A nanobody against a Sphingomonas HxlR-type protein

The surface covered by this nanobody (VHH) was a patchwork of helix, loop and strand on an HTH hxlR-type domain-containing protein from Sphingomonas. All structures and outcomes here were computer predictions, and none was measured.

Target, possibly one domain of the full protein: MTISDDCAVTREDPLEKIEGRWTLQILLRLNAGEHRFSDLRSAIPRVSANILTDRLRTLERAGLVERRHLPPPHASHIYMLADLAAGLKPALDALSRWCAETRKAPLPARSTG

Starting nanobody: QVQLVESGGGLVQAGGSLRLSCAVSGRTSSVYLVGWFRQAPGKEREFVAGIGVLSGRTYVADSAKGRFTISRDNAKNSVYLQMDSLKPEDTALYYCAALGPGRYYNYDSEEYYAYWGQGTQVTVSS

Structure prediction before any mutation:
């Protein structure tokens, strides 16, 4: 009897760690480096503070995001991708390139009024 | 405006070392990361190493790991690239660049870096 090679089927789907509105945008911003909470708010203007806090905590618990305390004078938290998220970098890079290309694409011709 | 000035390039024998410097001036409060890129003749410019302005976390390309070390001196607003065990394939024009605010970016793509120095030549002879 050949053993089924289904060891990749775990109790938890890794994609569930990156689900949720705004999660991809957060990961894409952190893919470039450290951000303060206010930097993330500015970069994702439609996210509410409560939702951003919840997403960051979820990503932190999933081991994808690291929070670090800065000493004075800034005395604030910064966020960055954790080492466990290194495997996501090729995918985040591809999404970043797609977003950049989409932003540069000519807009559809507007009807003249 | 952010200005970056590289120095420390030159000619060195294979196996030797060089230390590149990048002096950063102007409105540095908008800079999140300082990176080094290099371009050999006829090749695309590629990321070498970068350092986070606030955390000091470093990022090093696979081709440079174990040989190149990036560091910073915030008092001098300077970033350094220590290059050890140099090889002829490290011959290139080395650029310092600063990653500023943007909506979608990553640290190793040149298109997201808003400010660039003029470059400093590194030539490694066998």

Residues were numbered sequentially along each chain, without an antibody numbering scheme. Each mutant was made from the parent sequence, meaning the best design up to that point, and compared with it. The starting nanobody had no reliably modelled position on the target.

1. Relative to the parent sequence, G56L in CDR2 made the predicted interaction neither stronger nor weaker. Leucine added a hydrophobic side chain where glycine had none, but neither design settled into a dependable pose, so no contact could be assigned. The replacement was not kept.

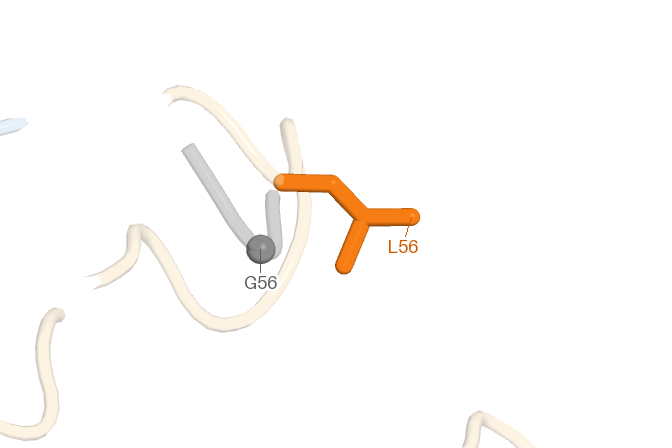
G56L, with the old residue in gray and the new side chain in orange; target residues, blue in these close-ups, were too distant to be drawn. Dashes in these pictures mark polar contacts in a single prediction; only those that persist from model to model count as bonds in the text.

2. When G102P and N106F were put into CDR3, predicted affinity fell. Proline restricts a backbone that glycine leaves flexible, and phenylalanine is much bulkier than asparagine. With the pose still uncertain, contacts could not explain the loss, and both replacements were dropped.

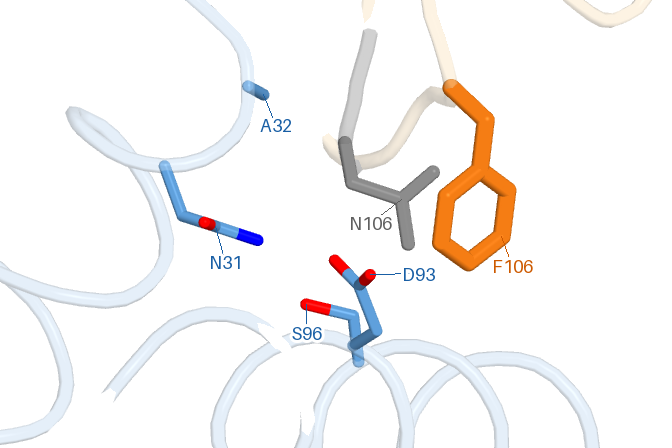
N106F, shown with target Asn31, Ala32, Asp93 and Ser96.

3. With S55H in CDR2 and Y107I in CDR3, the complex was expected to be less stable. A small hydroxyl side chain became a ring, and a ring became a branched hydrocarbon. Again there was no trustworthy pose to interpret, and the parent sequence stayed.

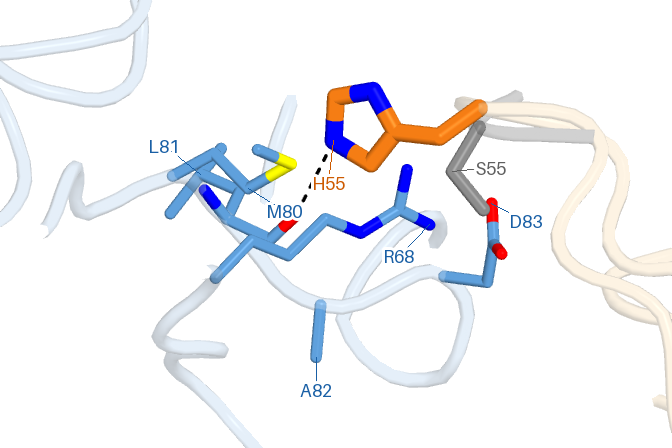
S55H near target Arg68, Met80, Leu81, Ala82 and Asp83, with the old binder laid onto the new pose.

4. The mutant carrying L54F in CDR2 and G102N in CDR3 was predicted to bind less strongly. Both replacements added bulk, but the binder's placement remained unresolved and neither could be singled out. They were discarded.

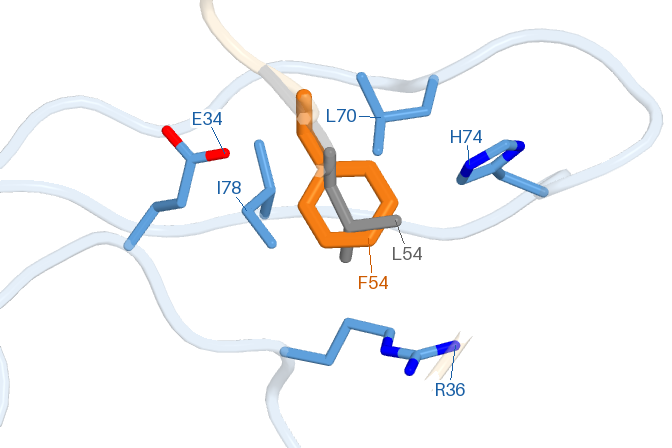
L54F, shown with target Glu34, Arg36, Leu70, His74 and Ile78.

5. In the model, Y105P in CDR3 strengthened the interface. The binder now had a well-defined pose, with its Pro105 resting against target Ala32. Proline's compact, nonpolar ring suits a small methyl side chain, and its restricted backbone may have held CDR3 in a shape that fitted the target. This mutant became the parent sequence.

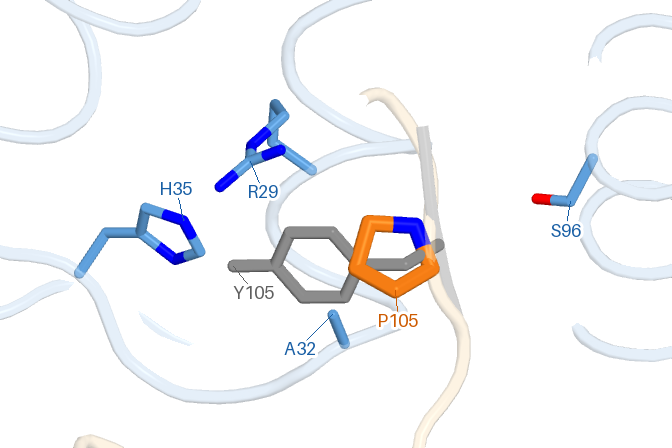
Y105P, shown with target Arg29, Ala32, His35 and Ser96.

6. Compared with the new parent sequence, G102N and R103N in CDR3 made the predicted interaction weaker. Both positions kept their backbone hydrogen bonds to target Arg29, and binder Pro105 gained contact with that arginine, so the contacts did not account for the decline. The loop may have needed glycine's flexibility at 102, although that replacement was not tested alone. The pair was set aside.

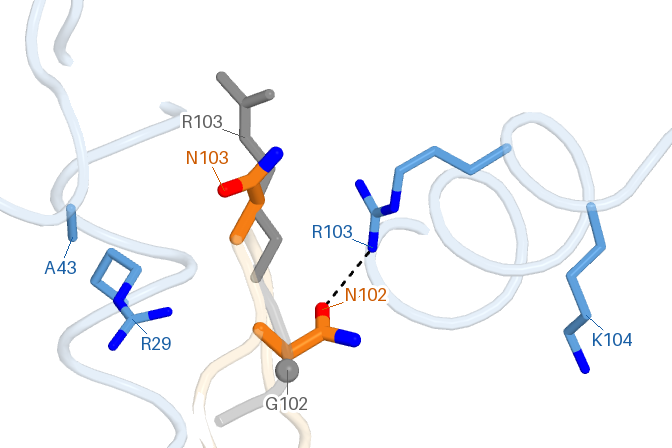
R103N and G102N, shown with target Arg29, Ala43, Arg103 and Lys104.

7. When N106K went into CDR3, predicted affinity held about level. Binder Asn106 had lain against target Asp93. Lysine reached Ser96 as well, but brought its positive charge close to target Arg97. Extra packing and repulsion may have cancelled out, and the parent sequence was unchanged.

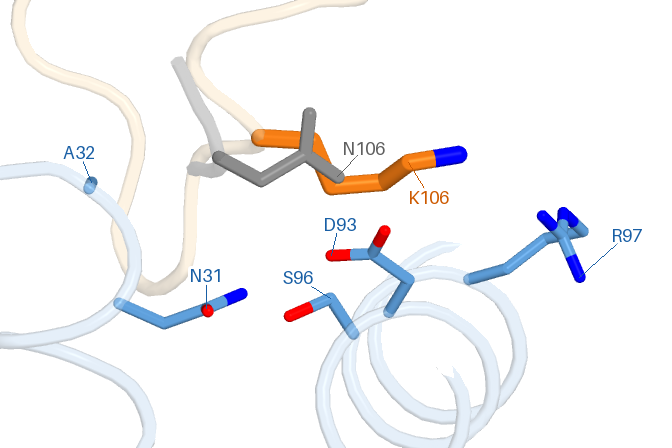
N106K, shown with target Asn31, Ala32, Asp93, Ser96 and Arg97.

8. With L54I in CDR2, the complex was expected to be about as stable as before. Binder Leu54 had made a backbone hydrogen bond to target Glu34 and packed against Arg36, Leu70, His74 and Ile78. Isoleucine retained only the Arg36 and Ile78 contacts, which suggested that this partly hydrophobic patch tolerated some change of shape. Leucine stayed.

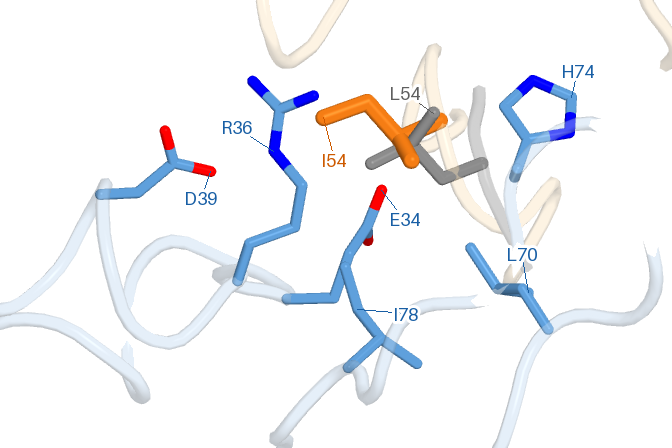
L54I, shown with target Glu34, Arg36, Asp39, Leu70, His74 and Ile78.

9. The mutant with R103N and N106I in CDR3 was predicted to bind far more strongly. Binder Asn103 preserved the backbone hydrogen bond to target Arg29 and also touched target Arg103. Binder Ile106 spread across target Asp93, Ser96 and Arg97, where asparagine had met only Asp93. Isoleucine could plausibly cover the carbon portions of these helix residues without adding charge, while losing the binder's arginine may have eased the approach to a basic surface. Their shares of the gain could not be separated, and both were carried forward.

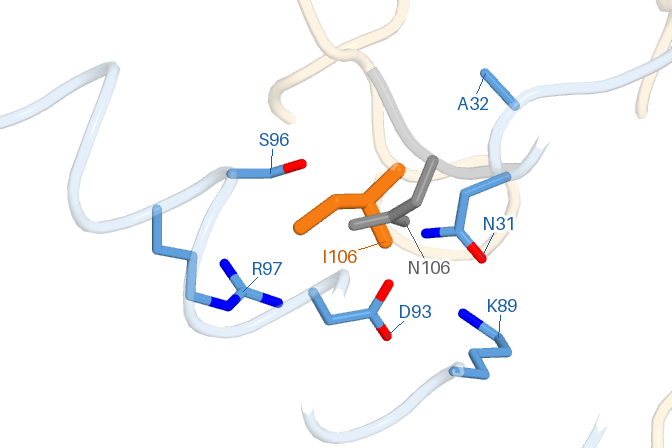
N106I, shown with target Asn31, Ala32, Lys89, Asp93, Ser96 and Arg97.

10. The model indicated that Y32N in CDR1 and Y107R in CDR3 strengthened the interface. Binder Tyr32 had packed against target Ala32 and His35, whereas asparagine hydrogen-bonded to target Asp39 and the backbone of Glu34. Binder Arg107 kept tyrosine's contact with target Lys89, despite their like charges, and added packing on Ala32 and a hydrogen bond to the Asn31 backbone. Elsewhere, binder Arg57 lost a salt bridge to target Asp83 and came near the positive Arg68. The new hydrogen bonds may have outweighed these costs, and the pair entered the parent sequence together.

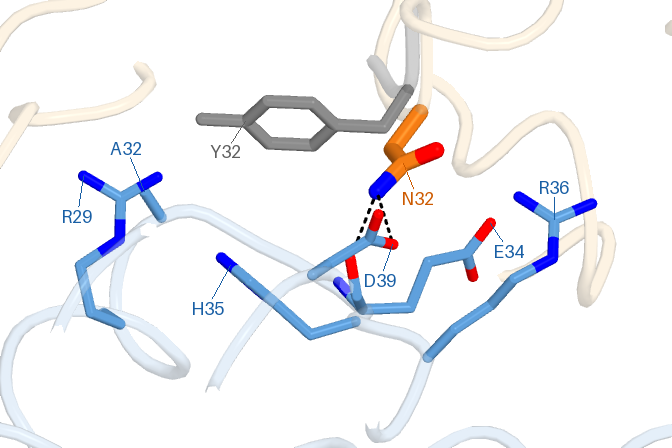
Y32N, shown with target Arg29, Ala32, Glu34, His35, Arg36 and Asp39.

11. Relative to the parent sequence, I106F in CDR3 made the predicted interaction far weaker. Phenylalanine touched the same target residues, Asp93, Ser96 and Arg97, but its neighbours' contacts changed. Binder Tyr104 lost its packing on target Arg29 and Ser96, and binder Arg107 left Lys89, while binder Pro105 picked up contacts with Arg29 and Ser96. The ring was probably too bulky for the loop to sit as before, and isoleucine was retained.

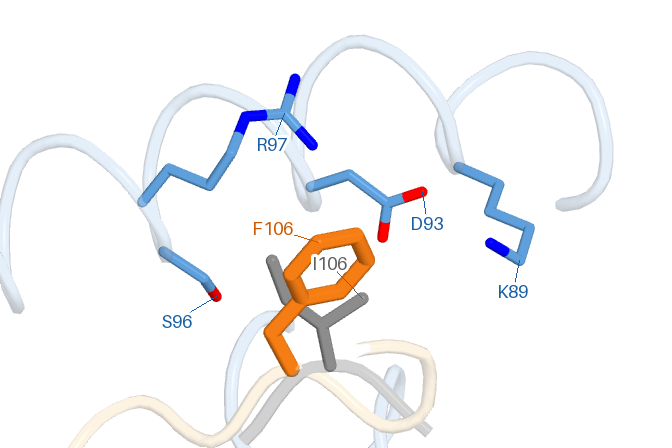
I106F, shown with target Lys89, Asp93, Ser96 and Arg97.

12. When S29D was placed in CDR1, predicted affinity stayed roughly the same. Serine and aspartate alike only grazed target Arg36, so the added negative charge formed no salt bridge. Binder Leu54 and Ser55 lost their packing on target Glu34 and Met80, respectively, at no evident cost. The replacement was not adopted.

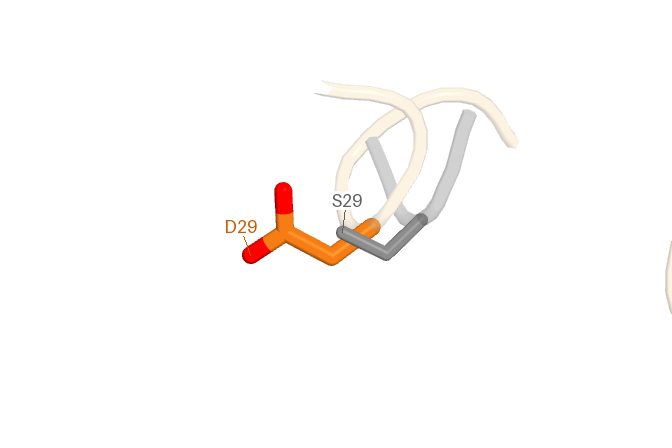
S29D, with no target residue near enough to be drawn.

13. With R57L and Y59Q in CDR2, the complex was expected to be much less stable. Binder Arg57 had formed a salt bridge with target Glu66, hydrogen-bonded to the Leu81 backbone and packed on Met80. Leucine kept only the packing. Binder Tyr59 had just brushed target Gly33, and glutamine made no consistent contact. Further off, binder Ser55 left target Met80, binder Arg107 lost its bond to Asn31, and binder Asp108 lost its salt bridge to Lys89. Removing arginine's polar anchors seemed the likelier cause, though this was not isolated. Neither replacement was kept.

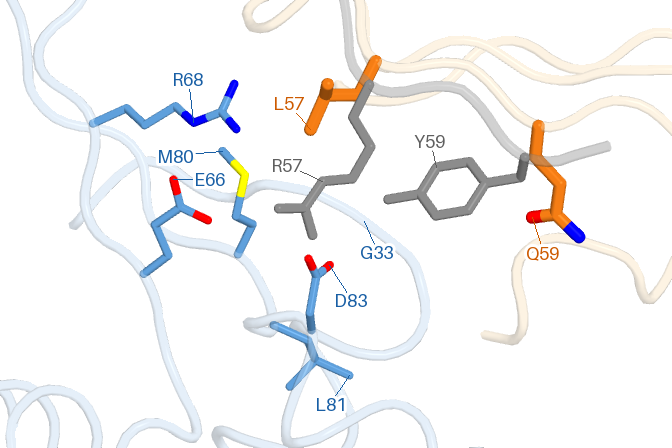
R57L and Y59Q, shown with target Gly33, Glu66, Arg68, Met80, Leu81 and Asp83.

14. The N103K mutant, altered in CDR3, was predicted to bind about as strongly as the parent sequence. Lysine kept the backbone hydrogen bond to target Arg29 and added a bond to the Ala43 backbone, while binder Leu54 touched target His74. Position 103 seemed to work mainly through its backbone, with no clear penalty for a positive charge. Asparagine remained.

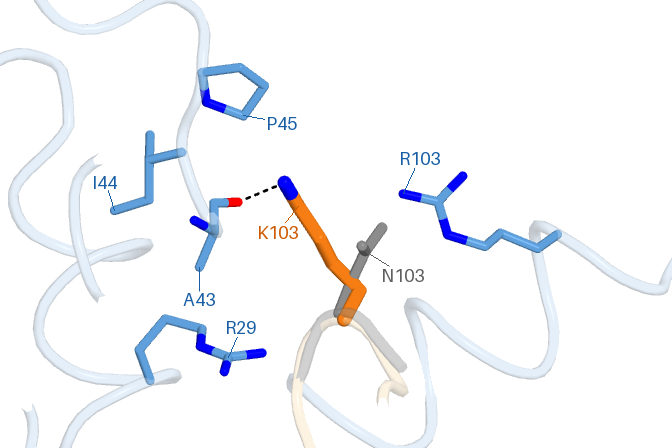
N103K, shown with target Arg29, Ala43, Ile44, Pro45 and Arg103.

15. According to the model, Y104D and I106Y in CDR3 greatly weakened the interface. Binder Tyr104 had nestled among target Gln25, Leu28, Arg29, Ser96 and Cys99, with a backbone hydrogen bond to Ser96. Aspartate traded all this for a salt bridge to target Arg103. Binder Tyr106 hydrogen-bonded to target Arg97 but left Asp93, and binder Pro105 and Arg107 lost their packing on Ala32 and Lys89. Gains elsewhere, including a salt bridge from binder Arg57 to target Asp83, did not compensate. Emptying the site at 104 and crowding that at 106 could both have contributed, and the pair was dropped.

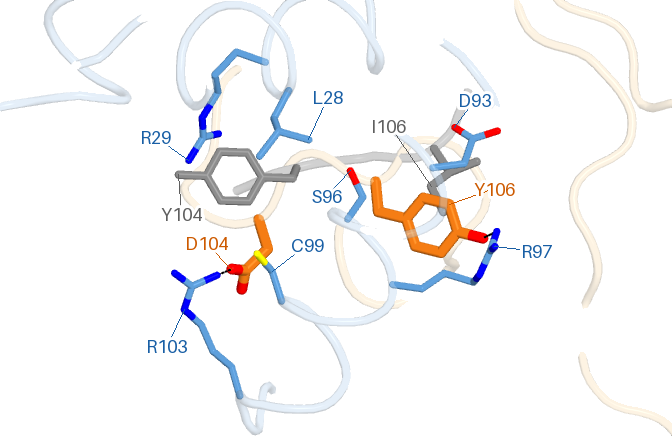
Y104D and I106Y, shown with target Leu28, Arg29, Asp93, Ser96, Arg97, Cys99 and Arg103.

16. Against the parent sequence, G52N in CDR2 and R107T in CDR3 made the predicted interaction far weaker. Binder Gly52 had lightly touched target Glu34, and binder Arg107 had engaged Asn31, Ala32 and Lys89. The mutant had no dependable pose, so its contacts could not be read. Asparagine may have crowded the target loop, or threonine may have been too short to stand in for arginine. Neither was retained.

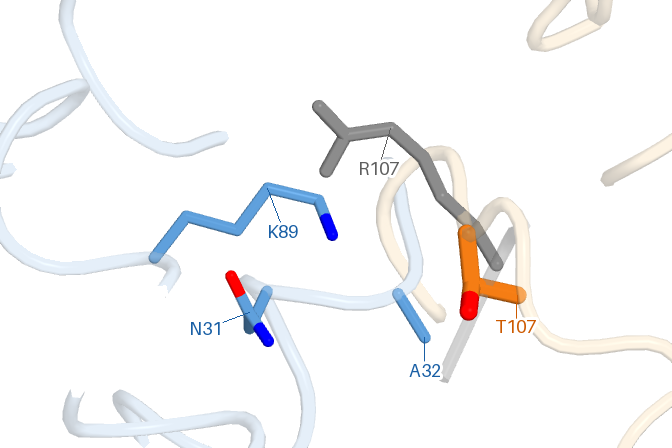
R107T near target Asn31, Ala32 and Lys89, with the mutant laid onto the earlier design's pose.

The best design was mutant 10, which carried Y32N, R103N, Y105P, N106I and Y107R. It had a confidently modelled interface and was predicted to bind far more strongly than the starting nanobody.

Final nanobody: QVQLVESGGGLVQAGGSLRLSCAVSGRTSSVNLVGWFRQAPGKEREFVAGIGVLSGRTYVADSAKGRFTISRDNAKNSVYLQMDSLKPEDTALYYCAALGPGNYPIRDSEEYYAYWGQGTQVTVSS

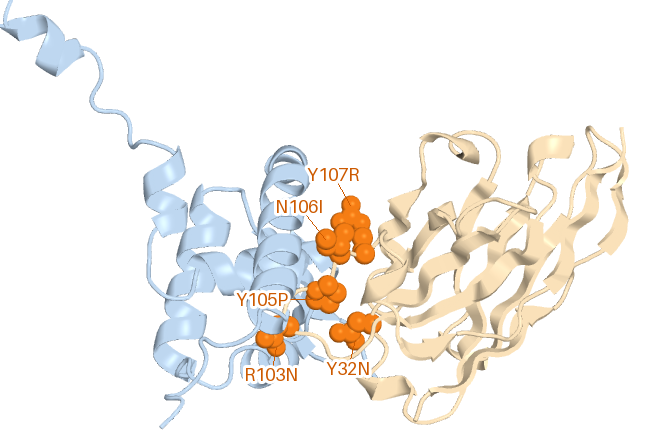
The whole final complex, with the target in pale blue, the binder in pale orange and the side chains that differed from the start as orange spheres.

The predictions favored a closely fitted CDR3 against the target's helices. It had aromatic Tyr104 beside target Leu28 and Cys99, rigid Pro105 on Ala32, and aliphatic Ile106 across Asp93, Ser96 and Arg97. Binder positions 102 and 103 held target Arg29 through their backbones, with glycine retained at 102 and either asparagine or lysine accepted at 103. The long Arg107 reached the target's Asn31 backbone, and acidic Asp108 paired with target Lys89.

On the target's loop and strands, the favored design used hydrogen bonds from binder Asn32, Val53, Leu54 and Ser55 to target Glu34, an aliphatic side chain at 54 against Ile78, and basic Arg57 opposite Glu66. The clearest thing to avoid was an aromatic ring at binder position 106. With less certainty, since these changes came in pairs, the predictions also argued against replacing binder Gly52 or Gly102, or shortening Arg57, Tyr104 or Arg107.